User: Which surface does this minibinder cover on its target, a bacterial ChsH2 C-terminal OB-fold domain-containing protein?

Target: MTAISAEPALYEVDEDGVPRLFGLRDSDGFVSYPFQEYGSENNGDHGDRVRRIALAGRGTVTAVTDIHLAPNHRVGAPYTLASIVLDEGPMVRSVLIDGRDAGIDTRVRAVTVTLERDSVQVAELRFTPITQGDR

Starting design: SRMRTYRVRALFRKPIGDGEYEDIEMPMTARVPPENAKEQAVQFLLDFAEDLPDAVLVEYTVEEEPS

The predicted pose of the binder on its target:
Amino acid sequence: MTAISAEPALYEVDEDGVPRLFGLRDSDGFVSYPFQEYGSENNGDHGDRVRRIALAGRGTVTAVTDIHLAPNHRVGAPYTLASIVLDEGPMVRSVLIDGRDAGIDTRVRAVTVTLERDSVQVAELRFTPITQGDR
Amino acid sequence: SRMRTYRVRALFRKPIGDGEYEDIEMPMTARVPPENAKEQAVQFLLDFAEDLPDAVLVEYTVEEEPS
């Protein structure tokens, strides 16, 4: 293993850098991502009434924003932010990798980028368009 | 696709030390679905600003681009 997850409670990373995302499912079937382990943000379920589940890591773009110049240095502009609805229901926002031509209804999958922090490689979550063959 | 396009220009104020500030313009182009489209474009900016350390959103403009 060469990189560790930046948020291990929310996703794990395999030896190839592929993320495996987790959501919190409540008794109504509502899935939260990101989530707090205290309970469901939807209905207040907690304890054994919630379950951590694996997510497919796929979703659909519902909106995009091109950031042409940014006031910070965390992510170098220009870049594209997208609103993404995961197949299980949660909406997330993420920078898109190779997302310059992405639009509404673009299918995307979770990936990681590796950054070095204090001599440790850290995998941060991103999304990228699914190629036609991968659906 | 039935997108609406908005040009958003936001002004952020960032401290640069010694009690001084720098104003930084952030231009963004939002492509959003037609339902409540202007509100969606603004929400992108507001969510970005909420997560931004050390800079404060001072003002912004939102203009729809002609298709």

Model: It covers the target strand from A63 to A70, the loop at P71, and nearby L81, R93 and I104. Binder P27, T29 and R31 pair with that strand through backbone hydrogen bonds, while a binder helix presents F44, D47 and F48. All structures and outcomes here come from computation, with no experimental measurement. Each trial is compared with the working design, the best so far, and mutations always refer to the binder.

User: What does F44D+F48W do?

Model: It is predicted to bind much worse. F44 originally rests against target A63, V64, T65, L81 and R93, and F48 against P71; the variant has no reliable placement. Burying a charge at 44 is a plausible cost, though the bulkier tryptophan may contribute.

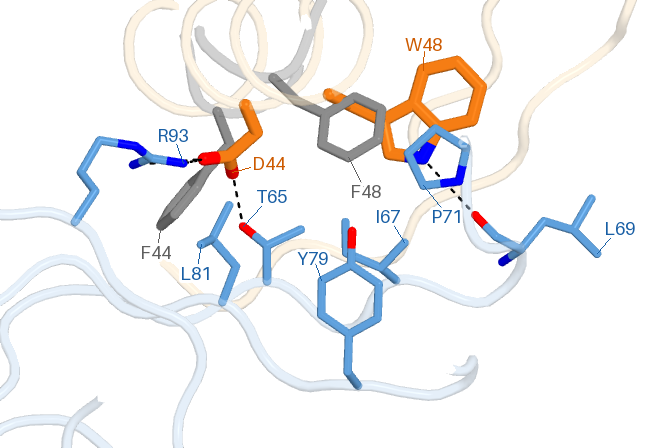
F44D+F48W near target T65, P71 and L81, with old side chains gray, new ones orange and target residues blue. Throughout, dashed lines are the polar contacts of just the one model drawn; only those that persist from model to model count as bonds in the text.

User: And F44N alone?

Model: This is expected to reduce affinity. Asparagine hydrogen-bonds to target T65 but gives up the ring's broad packing. A small polar group seems a poor substitute for covering this largely nonpolar patch.

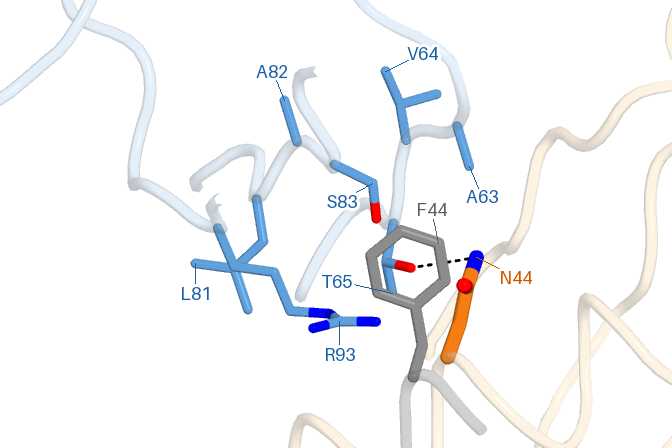
F44N beside target A63, V64, T65 and L81.

User: How does M26R+R31K fare?

Model: Predicted binding is far worse. M26 lies against target I67, A70 and P71, while R31 forms a salt bridge with D66 and a hydrogen bond to the A102 backbone. The variant's position is uncertain, and the new charge at 26 cannot be separated from the shorter reach of lysine at 31.

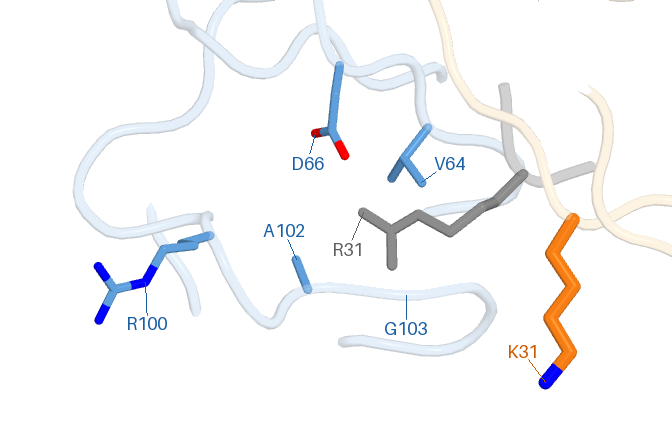
R31K laid onto the earlier pose, near target V64, D66 and A102.

User: What about T29G+A30P?

Model: A large drop in affinity is expected. T29 hydrogen-bonds to the target's D66 backbone and to H68, while A30 only grazes V64 and T65. No dependable complex emerges afterward. Glycine loosens a backbone and proline restricts it, so the pair may reshape this loop.

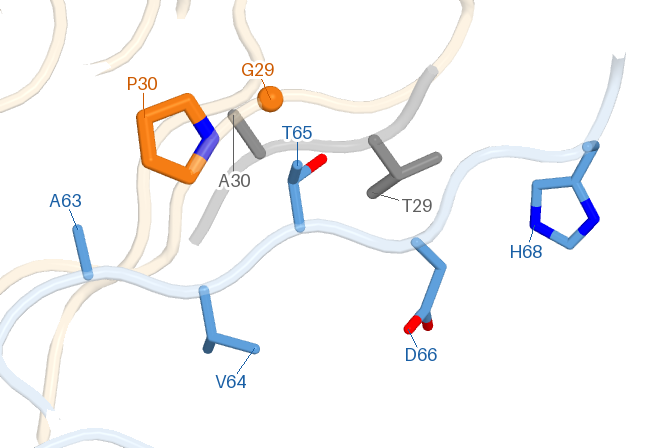
T29G+A30P alongside target V64, T65, D66 and H68.

User: What happens with M26Q?

Model: It is predicted to bind worse. Methionine's packing against target I67, A70 and P71 gives way to an uncertain binding mode. Glutamine is similar in length but polar, suggesting that nonpolar character matters here.

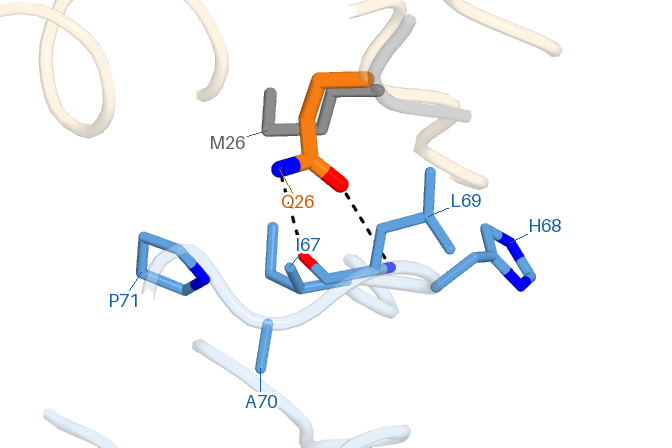
M26Q near target I67, A70 and P71.

User: And R31E+F48D?

Model: The pair is expected to reduce affinity sharply. An acid replaces the salt-bridge partner of target D66, and another replaces the ring against P71. Repulsion and lost packing are both plausible, but there is no trustworthy structure to distinguish them.

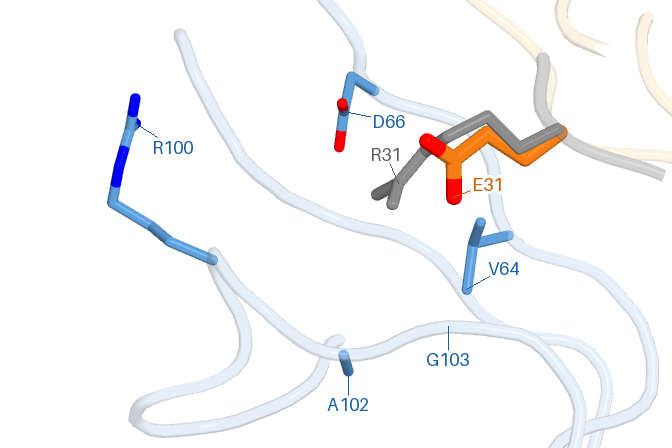
R31E near target V64, D66 and A102.

User: What does A30V change?

Model: The variant is predicted to bind worse. Valine packs against target T65, which alanine hardly reaches, but binder F48 loses contact with target P71. The branched side chain may disturb the fit elsewhere.

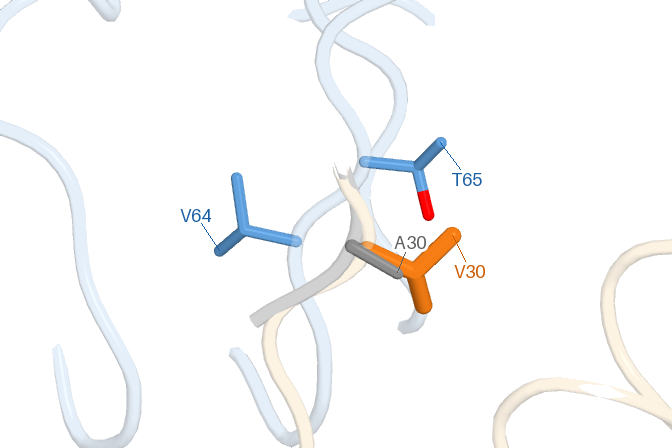
A30V beside target V64 and T65.

User: How about T29D+R31K?

Model: Much weaker binding is predicted. Both original residues engage target D66, and the variant cannot be placed with confidence. Aspartate may repel D66, while lysine lacks arginine's spread of hydrogen-bond donors. Neither mutation is tested alone.

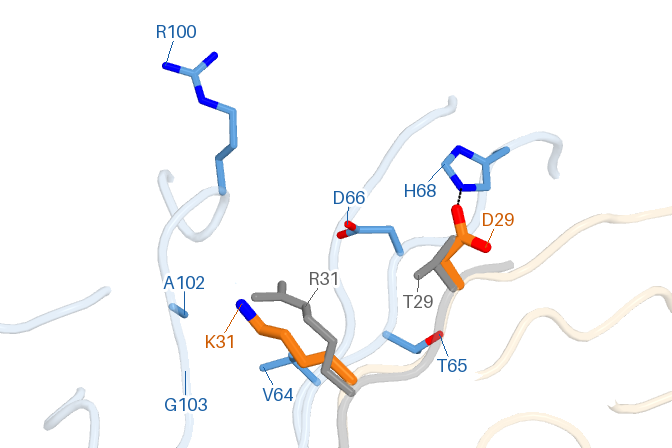
T29D+R31K near target D66, H68 and A102.

User: What comes of P27S+F44Y?

Model: It is expected to reduce affinity. Serine keeps the backbone bond to target H68 but loses proline's packing on H68 and L69. Tyrosine hydrogen-bonds to target S83 and stays against T65 and L81, yet leaves A63, V64 and R93. The new bonds apparently fail to offset the other changes, though either mutation could be responsible.

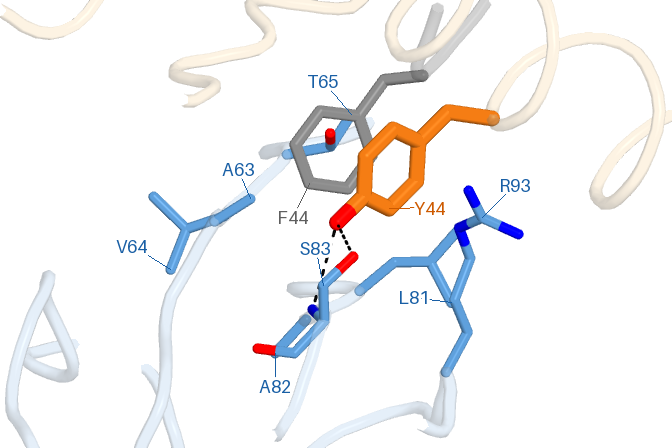
F44Y among target T65, L81, A82 and S83.

User: And M28R?

Model: This is predicted to bind far worse. M28 sits against target T65 and I67, whereas the arginine variant finds no convincing arrangement. A charged group probably fits poorly where methionine covers the nonpolar I67.

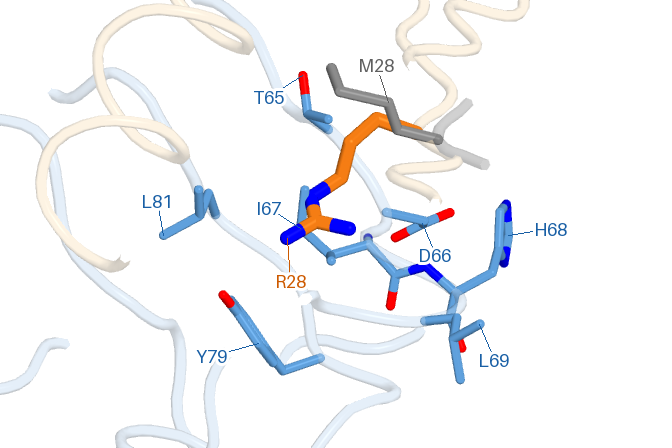
M28R laid onto the earlier pose, near target T65, I67 and L81.

User: What does A30P+D47A do?

Model: It is expected to enhance affinity, and becomes the working design. Proline packs against target T65, while alanine gives up the salt bridge to target R93 and only brushes it. Binder Q43 now meets R93, V32 meets target A63, and M26 trades A70 for L69, although binder F12 and I24 leave P71. Proline may steady the loop, but neither mutation can be credited alone. Its presence in T29G+A30P evidently does not rule it out in another pairing.

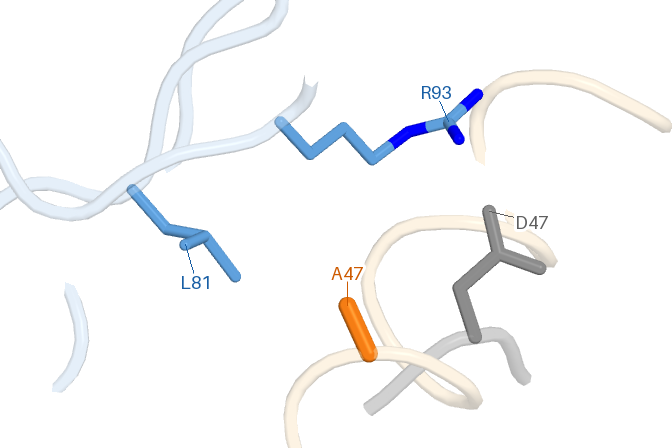
D47A beside target L81 and R93.

User: On that background, what about E25W?

Model: Affinity is expected to fall. Both glutamate and tryptophan merely skim target L69, so the ring adds little. Meanwhile binder M26 loses target I67 and L69, and Q43 loses R93, suggesting an indirect cost despite restored packing on P71.

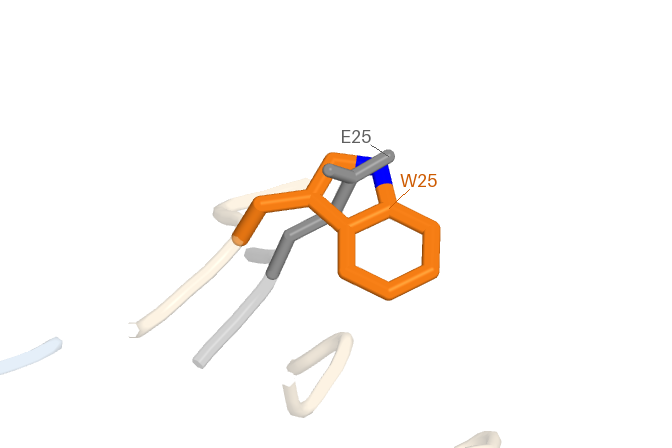
E25W, with no target residue close enough to be drawn.

User: And M3E?

Model: Predicted affinity is essentially unchanged, so the working design keeps methionine. Either side chain rests on target I104, and binder R31 gains a hydrogen bond to the target's A102 backbone. Glutamate's carbon stem may be enough for this contact.

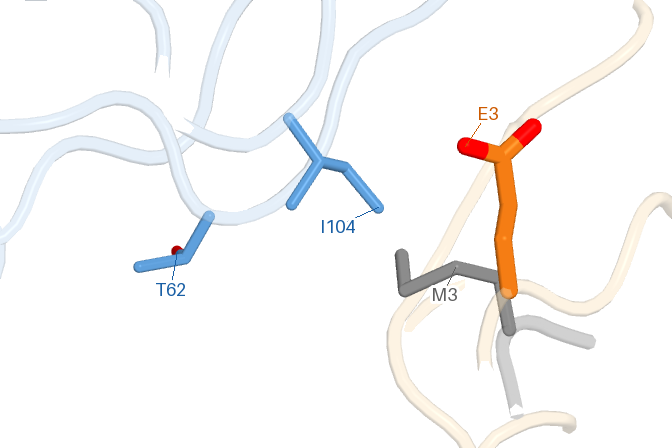
M3E near target T62 and I104.

User: How does F44V fare?

Model: It is predicted to bind much worse. In the working design, F44 spans target A63, V64, T65, L81 and A82. Valine reaches only T65, and the binder shifts, with V32 leaving target A63. Being hydrophobic appears insufficient without the ring's reach.

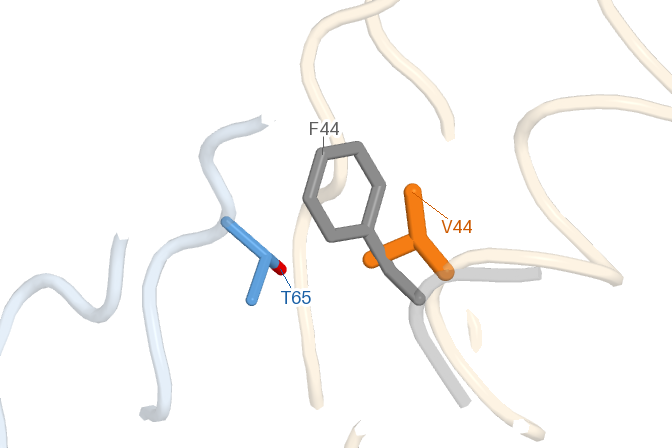
F44V beside target T65, with the old binder laid onto the new pose.

User: What about R31M+F44L?

Model: This is expected to reduce affinity greatly. Methionine retains the backbone bond to target V64 but moves its packing from V64 to I104. Leucine keeps most of phenylalanine's partners, though it too loses V64. These modest contact changes do not readily explain so large a loss, and the two effects are not separated.

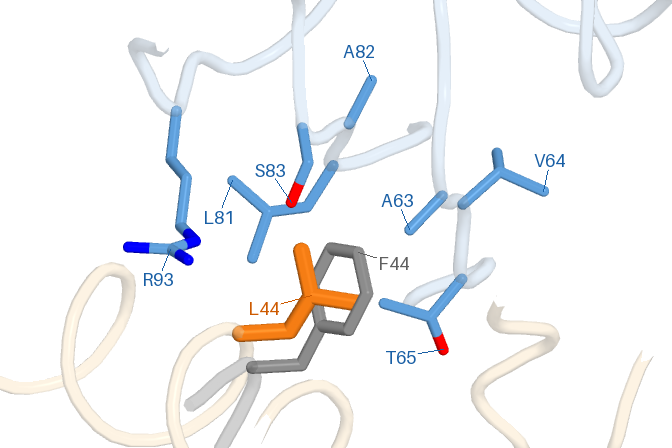
F44L among target A63, V64, T65, L81 and A82.

User: What happens with P27T?

Model: It is predicted to bind better, and joins A30P+D47A in the working design. P27 has no stable target contact on this background, whereas threonine forms a backbone hydrogen bond with H68. Binder E25 also pairs with target A70, the T29 backbone bonds to T65, and M28 packs there, while F48 and D51 release the target's P71 loop. Unlike proline, threonine has a backbone NH and favors strands, which may improve the pairing. Serine also offers that NH, but its earlier trial includes F44Y and uses a different background.

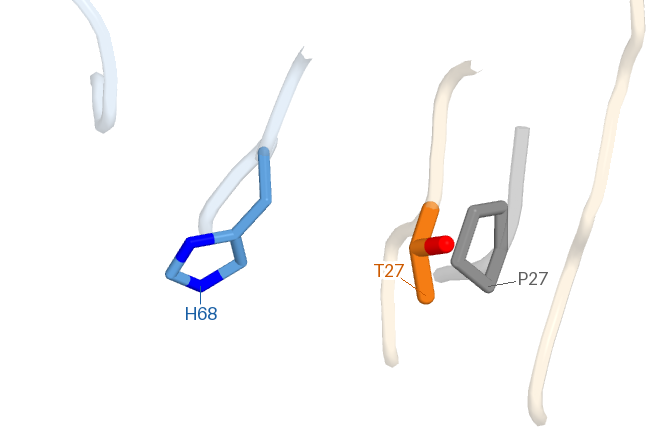
P27T beside target H68.

User: And I24F+V32I?

Model: Weaker binding is predicted, so neither is kept. Phenylalanine turns a glancing contact with target L69 into packing, but isoleucine largely loses valine's contact with A63. That loss may outweigh the gain, though the pair leaves this unresolved.

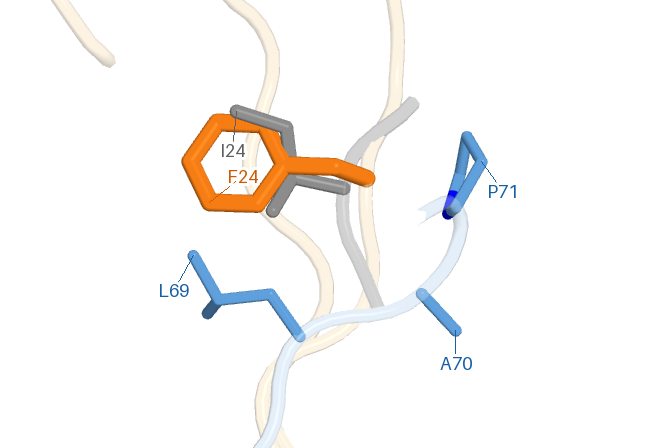
I24F near target L69, A70 and P71.

User: Which design is best overall?

Model: The one carrying P27T+A30P+D47A, which has a confidently modelled interface and is predicted to bind far better than the start.

Final design: SRMRTYRVRALFRKPIGDGEYEDIEMTMTPRVPPENAKEQAVQFLLAFAEDLPDAVLVEYTVEEEPS

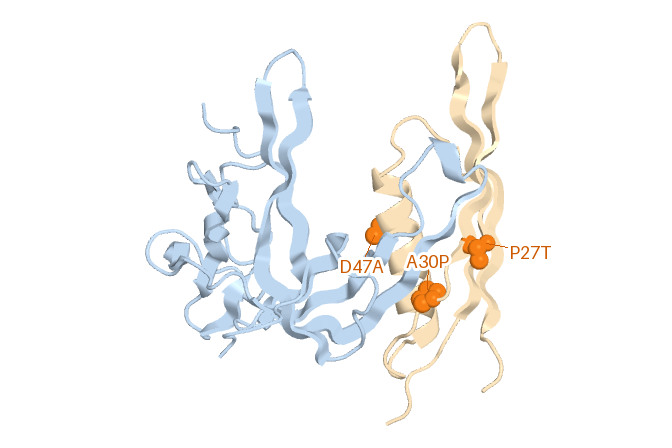
The whole final complex, with the target pale blue, the binder pale orange and the side chains of P27T+A30P+D47A as orange spheres.

User: What does this target want from a binder?

Model: The predictions favor backbone pairing along the target strand, with binder E25, T27 and R31 meeting A70, H68 and V64. Threonine is preferred to proline at 27. Proline at 30, against target T65, is favored together with alanine at 47, so the salt bridge to target R93 appears dispensable in that setting.

They also favor nonpolar cover beside the strand: binder M26 on target I67 and L69, M28 on T65 and I67, and especially F44 across A63, V64, T65, L81 and A82. Binder V32 on target A63 and F48 on I67, L69 and Y79 extend that cover, though neither is mutated alone. Arginine is the safest choice at 31, with the caveat that every replacement comes with a second mutation. Position 3 tolerates glutamate.

The predictions argue against a small or polar side chain at 44, a polar one at 26, arginine at 28, valine at 30 and tryptophan at 25. They also suggest caution with acids facing target D66.